Nanobody variants against a RelE/StbE family toxin

The surface covered by this nanobody combined a strand near the target's N-terminus with neighbouring helices and a loop, and it mixed aromatic, acidic and basic side chains. The target was a RelE/StbE family mRNA interferase, the toxin of a type II toxin-antitoxin system from the Terrabacteria group.

Target sequence: MYHVEYSKRAKKQIKKLDKSVQRLLFAWIDKNLEGCDNPRQHGKGLTANRANQWRYRIGNYRLICDIQDDKAVILALEFGHRSTIYVRGE

Starting nanobody: QWQLVESGGGLVQAGGSLRLSCTASGFTFEKYTLGWYRQTAGNEREWVAFIIDEGDTDYADSVKGRFTISRDNAKNTVYLQMNSLKPEDTAVYYCATLTLFTRRVISWGQGTPVTVSS

Modelled complex:
């Protein structure tokens, strides 16, 4: 059973967003990630040589995570609009 | 394994004060919301207070202005300062670890009883 943790960067990014966007994000996380058995049921892997880097699609937003199977933790690294996150190329 | 250990409960007269402590181990303390709940016999656990980080706190209406939650991440400890205690505050108080923003309880402490005498 997995739980979501947040990096310092992800916390800052989320807190700057409109409350409506924060509610969208947290509703999605609560439904799909918190307490889940398979964090890879949604989203897509970013690269083969970083096997646990994962991207979720949440409306027009993207959530980049590090899935830490040994801790059963989904570490949120970044959250932002697809136009911002997509440019990074990971 | 995740552990939460409460202390500081006891018997106190109405109008008095107590400070509860809860020490955590087995997880990265600063990445989670900490909370206090309380339970009276025959009832479900009732939320009392949350602390997301040192500046983000929230309280049940019944305790606002009387109770203060705080945390010391260096000591992996969350506190509940309870002032102006009333007989209706009598309960077993539980420390809890919650998911940071979605407020799901992950782990409970064993509870520490508080009795406020009239």
């Amino acid at each position: 059973m997995y739980h979501v943790e947040y990096s310092k960067r992800a916390k800052k990014q989320i807190k700057k967003l409109d409350k409506s966007v924060q509610r969208l994000l947290f509703a999605w996380i609560d439904k799909n990630l918190e307490g889940c058995d398979n964090p890879r049921q949604h989203g897509k892997g970013l690269t083969a040589n970083r096997a646990n880097q994962w991207r979720y699609r949440i409306g027009n937003y993207r959530l980049i995570c590090d899935i830490q199977d040994d801790k059963a933790v989904i570490l949120a690294l970044e959250f932002g609009h697809r136009s911002t996150i997509y440019v990074r190329g990971e | 394994q995740w552990q939460l250990v409460e202390s500081g409960g006891g018997l106190v007269q109405a109008g008095g004060s107590l400070r509860l402590s809860c020490t955590a181990s087995g997880f990265t303390f600063e990445k989670y919301t900490l909370g206090w709940y309380r339970q009276t016999a025959g009832n479900e656990r009732e939320w009392v207070a949350f602390i997301i980080d040192e500046g983000d706190t929230d309280y049940a209406d019944s305790v606002k202005g009387r109770f203060t939650i705080s945390r010391d991440n260096a000591k992996n400890t969350v506190y509940l300062q309870m002032n102006s205690l009333k007989p209706e505050d009598t309960a077993v108080y539980y420390c809890a670890t919650l998911t940071l923003f979605t407020r799901r309880v992950i782990s409970w402490g064993q509870g520490t009883p508080v009795t406020v005498s009239s």

Every structure and binding outcome here was computed, with nothing measured in a laboratory. Each round edited the template, meaning the best design so far, and was compared with it. Residues belong to the nanobody unless marked as the target's, and numbering is sequential along each chain rather than by an antibody scheme. CDR1, CDR2 and CDR3 are the nanobody's variable loops.

Round 1. D56N in CDR2 and I106M in CDR3 together ranked worse than the start. One removed a negative charge and the other made a branched side chain more flexible. Neither design could be placed reliably on the target, so contacts offered no explanation.

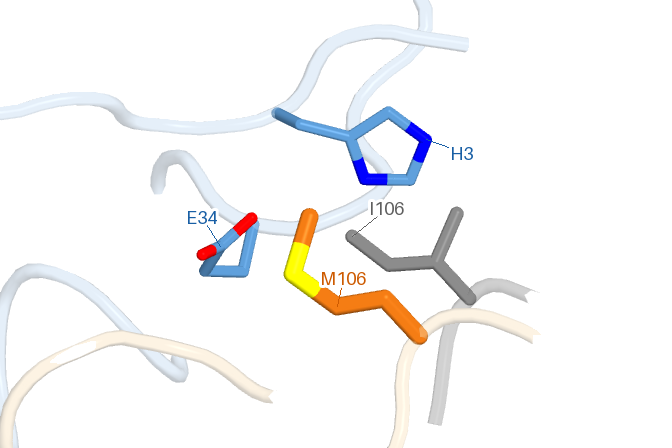
I106M is shown near target H3 and E34, with the old side chain gray, the new one orange and target residues blue. In every panel, a dashed line is a polar contact in that particular model; a bond that most other predictions lack is treated as absent in the text.

Round 2. The predicted effect of T102K in CDR3 was negative. A long, positively charged lysine replaced a small polar threonine, and the nanobody's position remained uncertain.

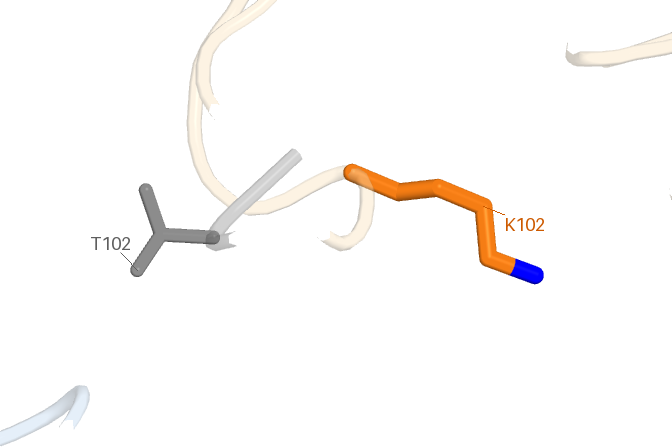
T102K is shown with the old binder laid onto the new pose and no target residue close enough to draw.

Round 3. T102Y put an aromatic ring at the same position and scored below the template. Both replacements were larger than threonine, which hinted at limited room, though there was no dependable pose to confirm it.

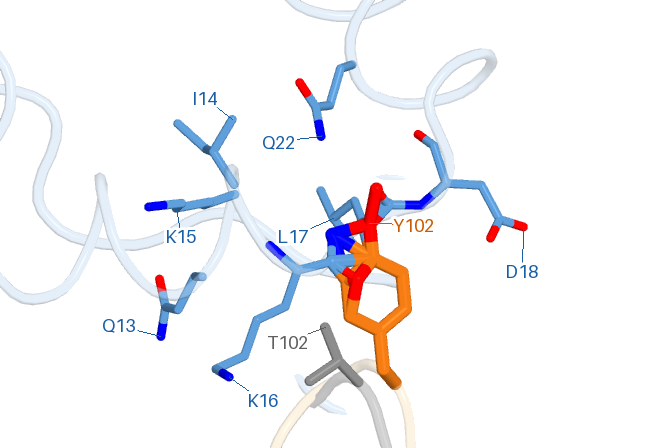
T102Y appears with target Q13 through D18 and Q22, with the old binder laid onto the new pose.

Round 4. With R104Y in CDR3, the design came out behind in the prediction. Trading arginine's positive charge for an aromatic ring left the binding geometry unresolved.

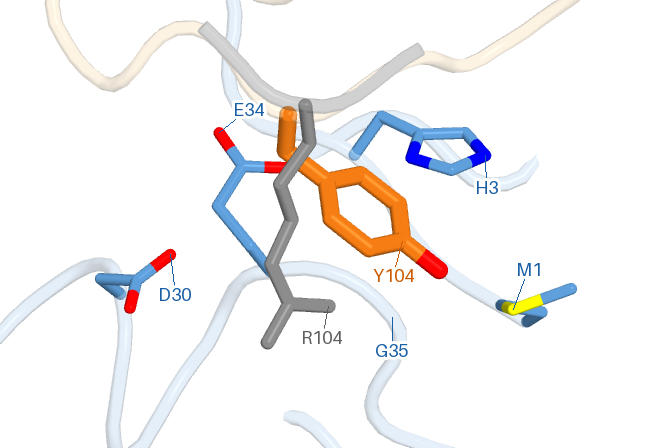
R104Y is shown near target H3, D30 and E34.

Round 5. Y32K in CDR1, combined with T99K and T102Y in CDR3, ranked worse. The edits added positive charge to both loops, but without a trustworthy pose none could be singled out. The start remained the template.

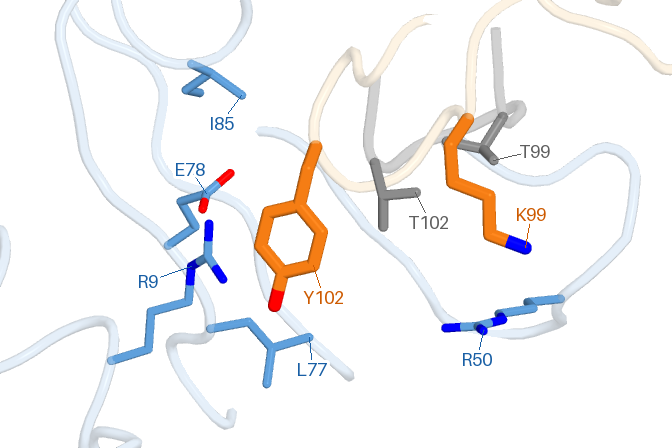
T102Y and T99K appear with target R9, R50 and E78, with the old binder laid onto the new pose.

Round 6. With D58E in CDR2 and R104K in CDR3, predicted affinity rose. The nanobody now took up a well-defined position, where K104 grazed target D30 and E58 made no consistent contact. Both edits preserved charge, so side-chain length or shape presumably mattered, but their effects could not be separated. Both were carried forward.

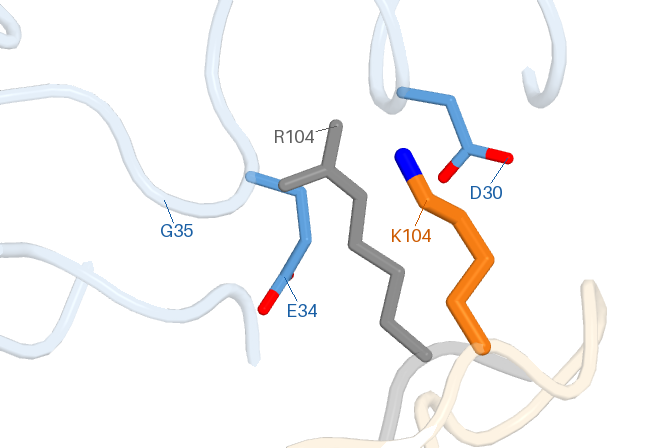
R104K is shown with target D30, E34 and G35.

Round 7. The CDR1 edits K31R and Y32N scored far below the template. K31 had rested against target E5 and hydrogen-bonded to the backbone of target Y6, while Y32 had both touched and hydrogen-bonded to target E5. The variant had no reliable pose. Asparagine may have been too short to replace tyrosine, or arginine's broad tip may have fitted the strand poorly.

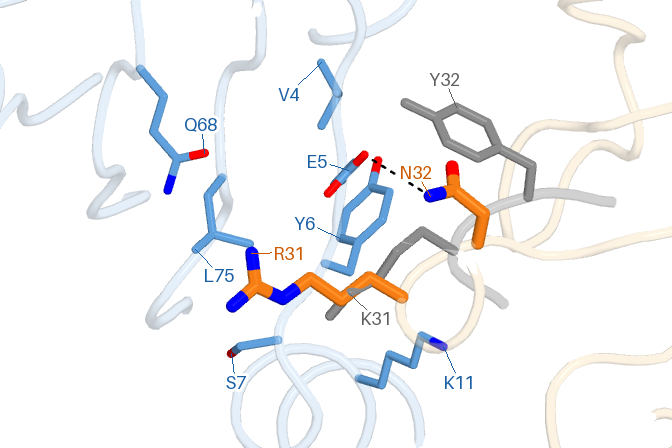
K31R and Y32N appear with target residues including E5 and Y6.

Round 8. E30S in CDR1 and I52D in CDR2 came out ahead in the prediction, and both entered the template. Neither position held a lasting target contact before or after. Shifting a negative charge from CDR1 to CDR2 might have suited the target's lysines at a distance, but direct contacts did not explain the gain.

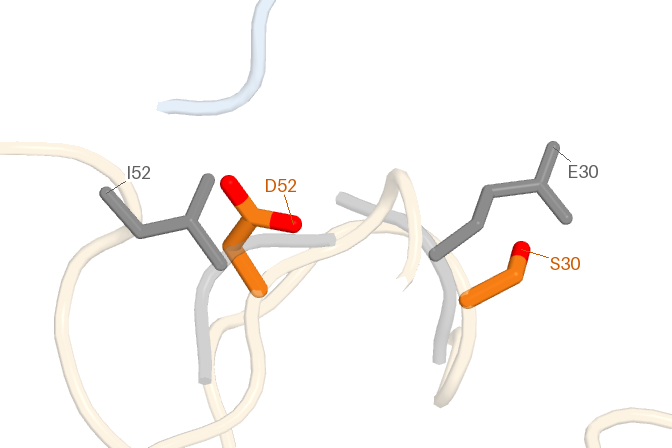
E30S and I52D are shown with no target residue near enough to draw.

Round 9. Pairing L100F with T102S in CDR3 had a strongly negative predicted effect. L100 had only brushed target Y6 and K11, whereas F100 pressed against target Y6, K11 and K15, and F101 reached target I14. S102 kept threonine's hydrogen bond to target D30 but lost its packing against target F26 and D30. K31 also lost its bond to the target Y6 backbone, suggesting that the new packing came at the expense of fit elsewhere.

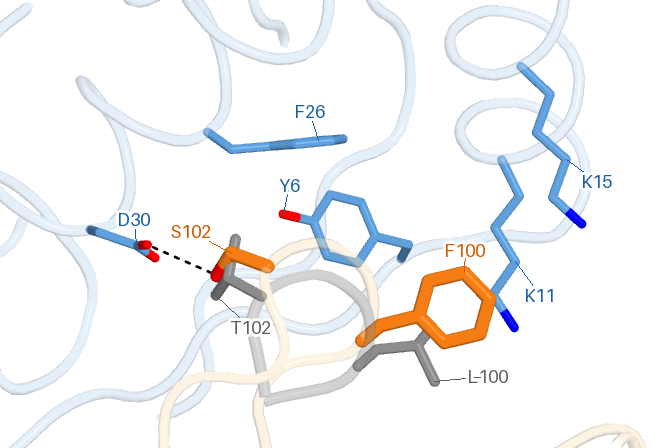
T102S and L100F appear with target Y6, K11, K15, F26 and D30.

Round 10. After Y32M in CDR1 and F101Y in CDR3, predicted affinity fell sharply. Methionine could not reproduce the hydrogen bond from Y32 to target E5. F101 had nestled among target Y6, K11 and F26, where an added hydroxyl might have been costly to bury. The pose became uncertain, and either edit could have been responsible.

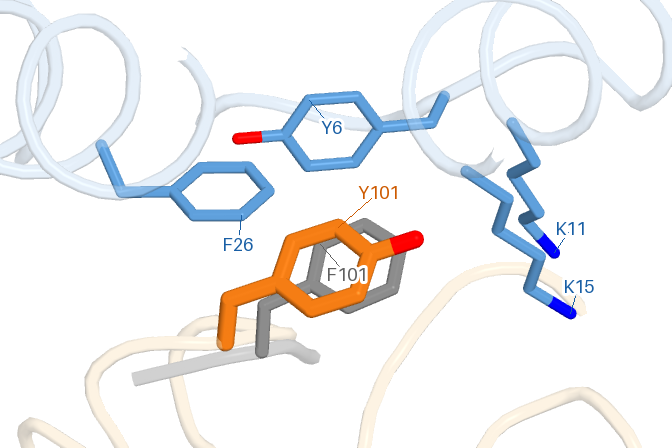
F101Y is shown with target Y6, K11, K15 and F26.

Round 11. T102S alone ranked better and was adopted. Serine again kept the hydrogen bond to target D30 while giving up packing against target F26 and D30, and L100 now settled against target Y6. Removing a methyl group may have let the loop sit differently. The result also pointed to L100F as the likely problem in round 9.

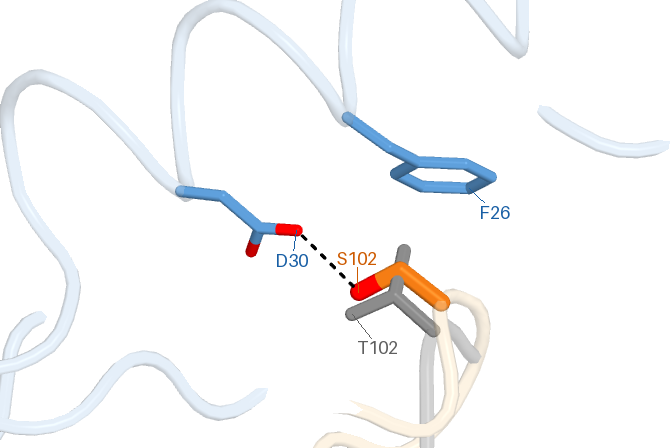
T102S appears beside target F26 and D30.

Round 12. T28I in CDR1 and T99S in CDR3 came out far behind in the prediction. T28 had made glancing contact with target E5, and T99 had lain against target E34. The variant could not be placed with confidence, and it was unclear whether the more hydrophobic residue at 28 or the smaller one at 99 mattered more.

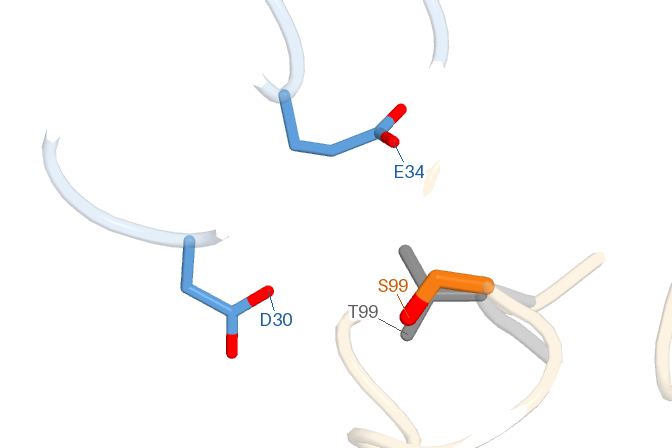
T99S is shown with target D30 and E34.

Round 13. E54D in CDR2 left the ranking about level, so the template stayed. E54 had formed a salt bridge with target K15. The shorter D54 paired with target K11 as well as K15, and L100 gained contact with target K11. Either acid seemed to suit this basic patch, perhaps because exposed salt bridges compete with water and extra ones add little.

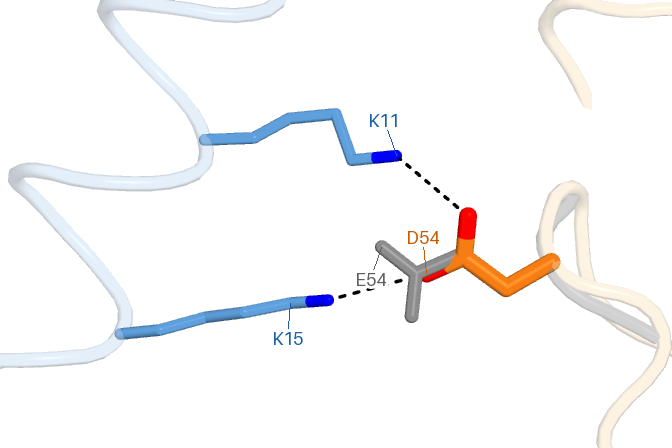
E54D appears with target K11 and K15.

Round 14. T99S with L100I ranked far worse. Contact between position 99 and target E34 became marginal, although I100 lay against target K11 as well as Y6, F101 reached target I14, and I106 met target E34. Added contacts again failed to improve the prediction. T99S had now featured in two large drops, making it a suspect, though never tested alone.

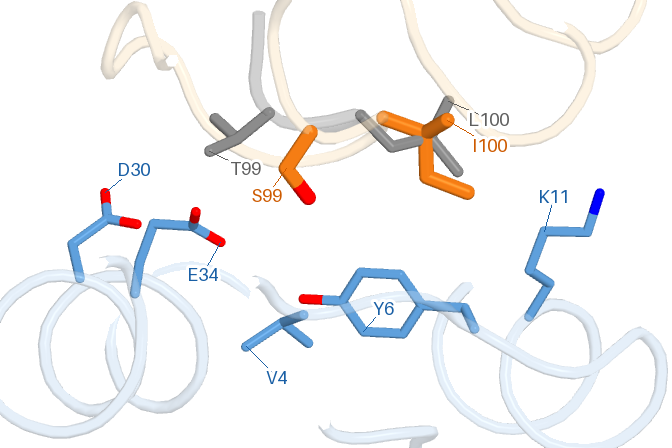
L100I and T99S are shown with target V4, Y6, K11, D30 and E34.

Round 15. The single edit T99Y scored far below the template. Threonine had fitted against target E34, whereas tyrosine left no dependable pose. The ring was probably too large. Together with the serine variants, this suggested a preference for threonine's compact, branched shape.

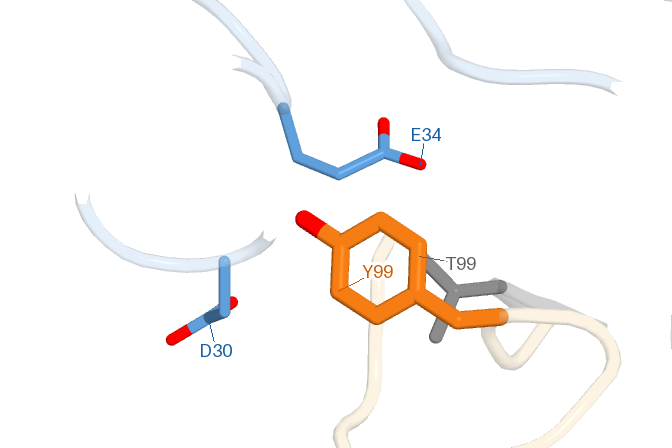
T99Y appears near target D30 and E34.

Round 16. The predicted effect of L34M in CDR1, D56N in CDR2 and S102T in CDR3 was positive, and all three were kept. Restored T102 regained packing against target F26 and D30 and retained the hydrogen bond. Nanobody positions 34 and 56 had no persistent target contact in either design. Since serine had outranked threonine in round 11, the gain could have come indirectly from the other edits or from the combination.

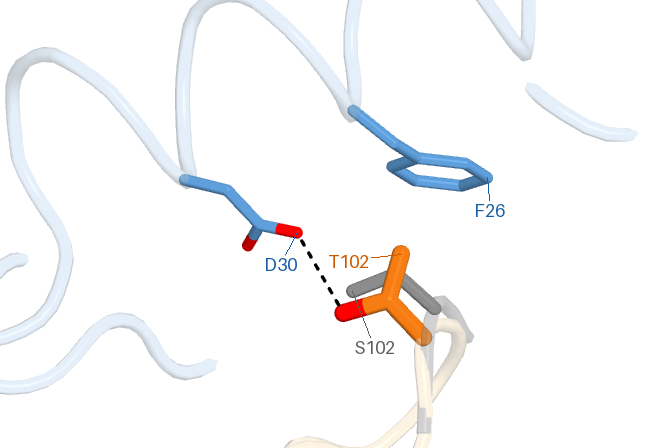
S102T is shown beside target F26 and D30.

Round 17. With Y32H and I106S, predicted affinity fell steeply. Y32 had hydrogen-bonded to target E5 and I106 had leaned on target H3, but the variant's placement was unreliable. Histidine lacks tyrosine's reach and serine lacks isoleucine's hydrophobic bulk, so either contact could have suffered.

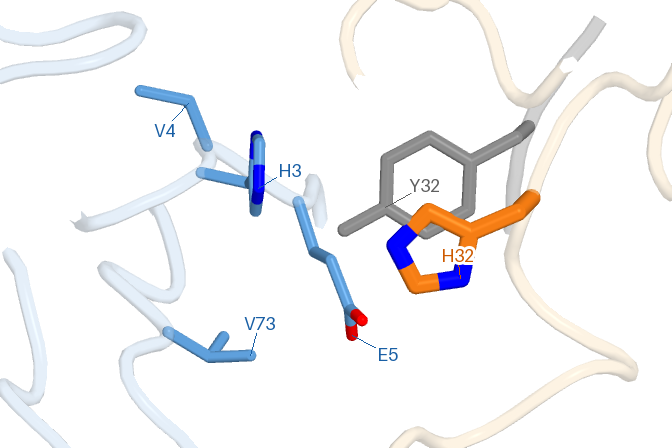
Y32H appears with target H3, V4, E5 and V73.

Round 18. K31N, F101L and K104H together ranked far worse. In the template, K31 had engaged target E5 and Y6, F101 had sat among target Y6, K11 and F26, and K104 had rested on target D30. No clear pose remained. Losing positive charge near the target's acids and losing the aromatic ring were both plausible causes.

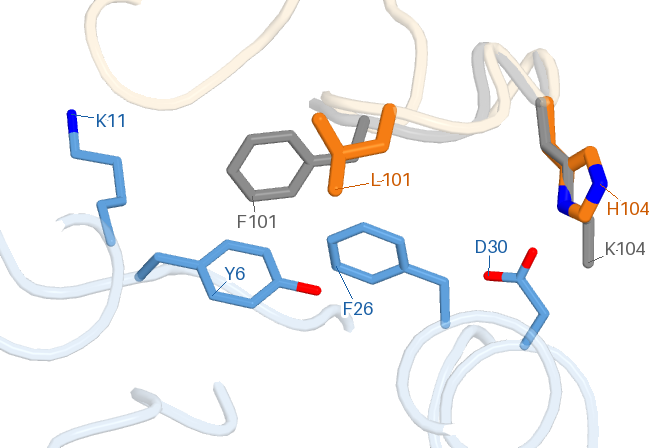
F101L and K104H appear with target Y6, K11, F26 and D30, with the variant laid onto the earlier design's pose.

Round 19. D53Y in CDR2 and F101W in CDR3 came out far behind in the prediction. Tyrosine removed the charge behind the salt bridge from D53 to target K11, and tryptophan may have overfilled the space by target Y6 and F26. The pose was too uncertain to distinguish these explanations.

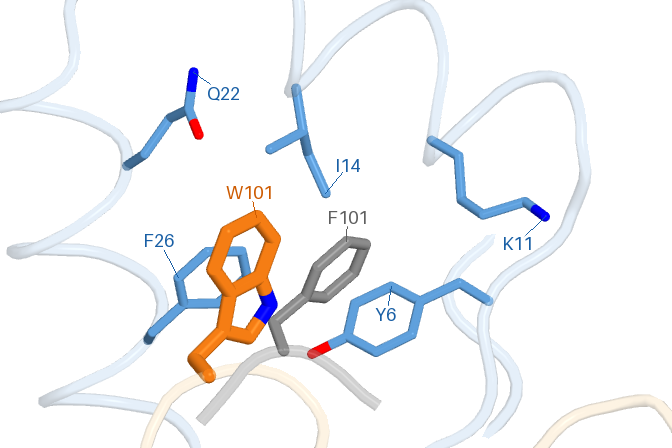
F101W appears with target Y6, K11, I14, Q22 and F26, with the variant laid onto the earlier design's pose.

The best design overall came from round 16. It differed from the start by E30S, L34M, I52D, D56N, D58E and R104K, ranked far better, and had a confidently predicted interface.

Final nanobody: QWQLVESGGGLVQAGGSLRLSCTASGFTFSKYTMGWYRQTAGNEREWVAFIDDEGNTEYADSVKGRFTISRDNAKNTVYLQMNSLKPEDTAVYYCATLTLFTRKVISWGQGTPVTVSS

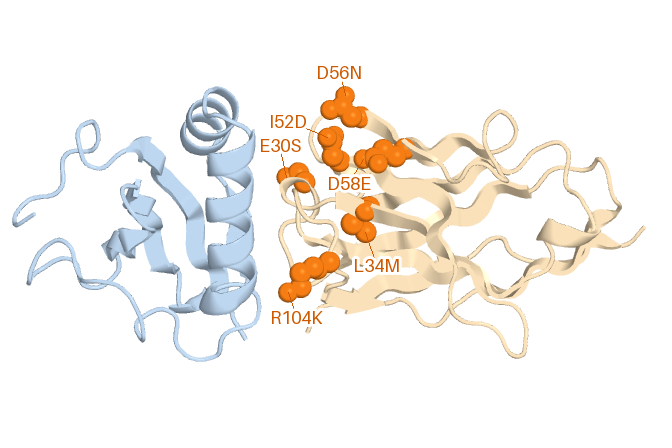
The final complex is shown with the target pale blue, the nanobody pale orange and side chains that differ from the start as orange spheres.

The predictions favored a binder that matched each part of this mixed surface. Along the target strand, K31 and Y32 supplied long hydrogen-bonding side chains for target E5 and the Y6 backbone, while hydrophobic I106 and framework W2 covered target H3. Acids at 53 and 54 faced target K11 and K15, with aspartate or glutamate serving about equally at 54. In CDR3, leucine at 100 lay on target Y6, and phenylalanine at 101 sat among target Y6, K11 and F26. Threonine at 99 met target E34, while a small hydroxyl-bearing residue at 102 and lysine at 104 met target D30.

The predictions disfavored bulky replacements at 99, 100 and 102. Every variant that altered K31, Y32, D53, F101 or I106 also ranked lower, although those edits always came with others. Of the six lasting changes, only R104K touched the target. Overall, the predictions favored preserving the central side chains and varying the positions around them, and extra contacts alone were a poor guide to a better design.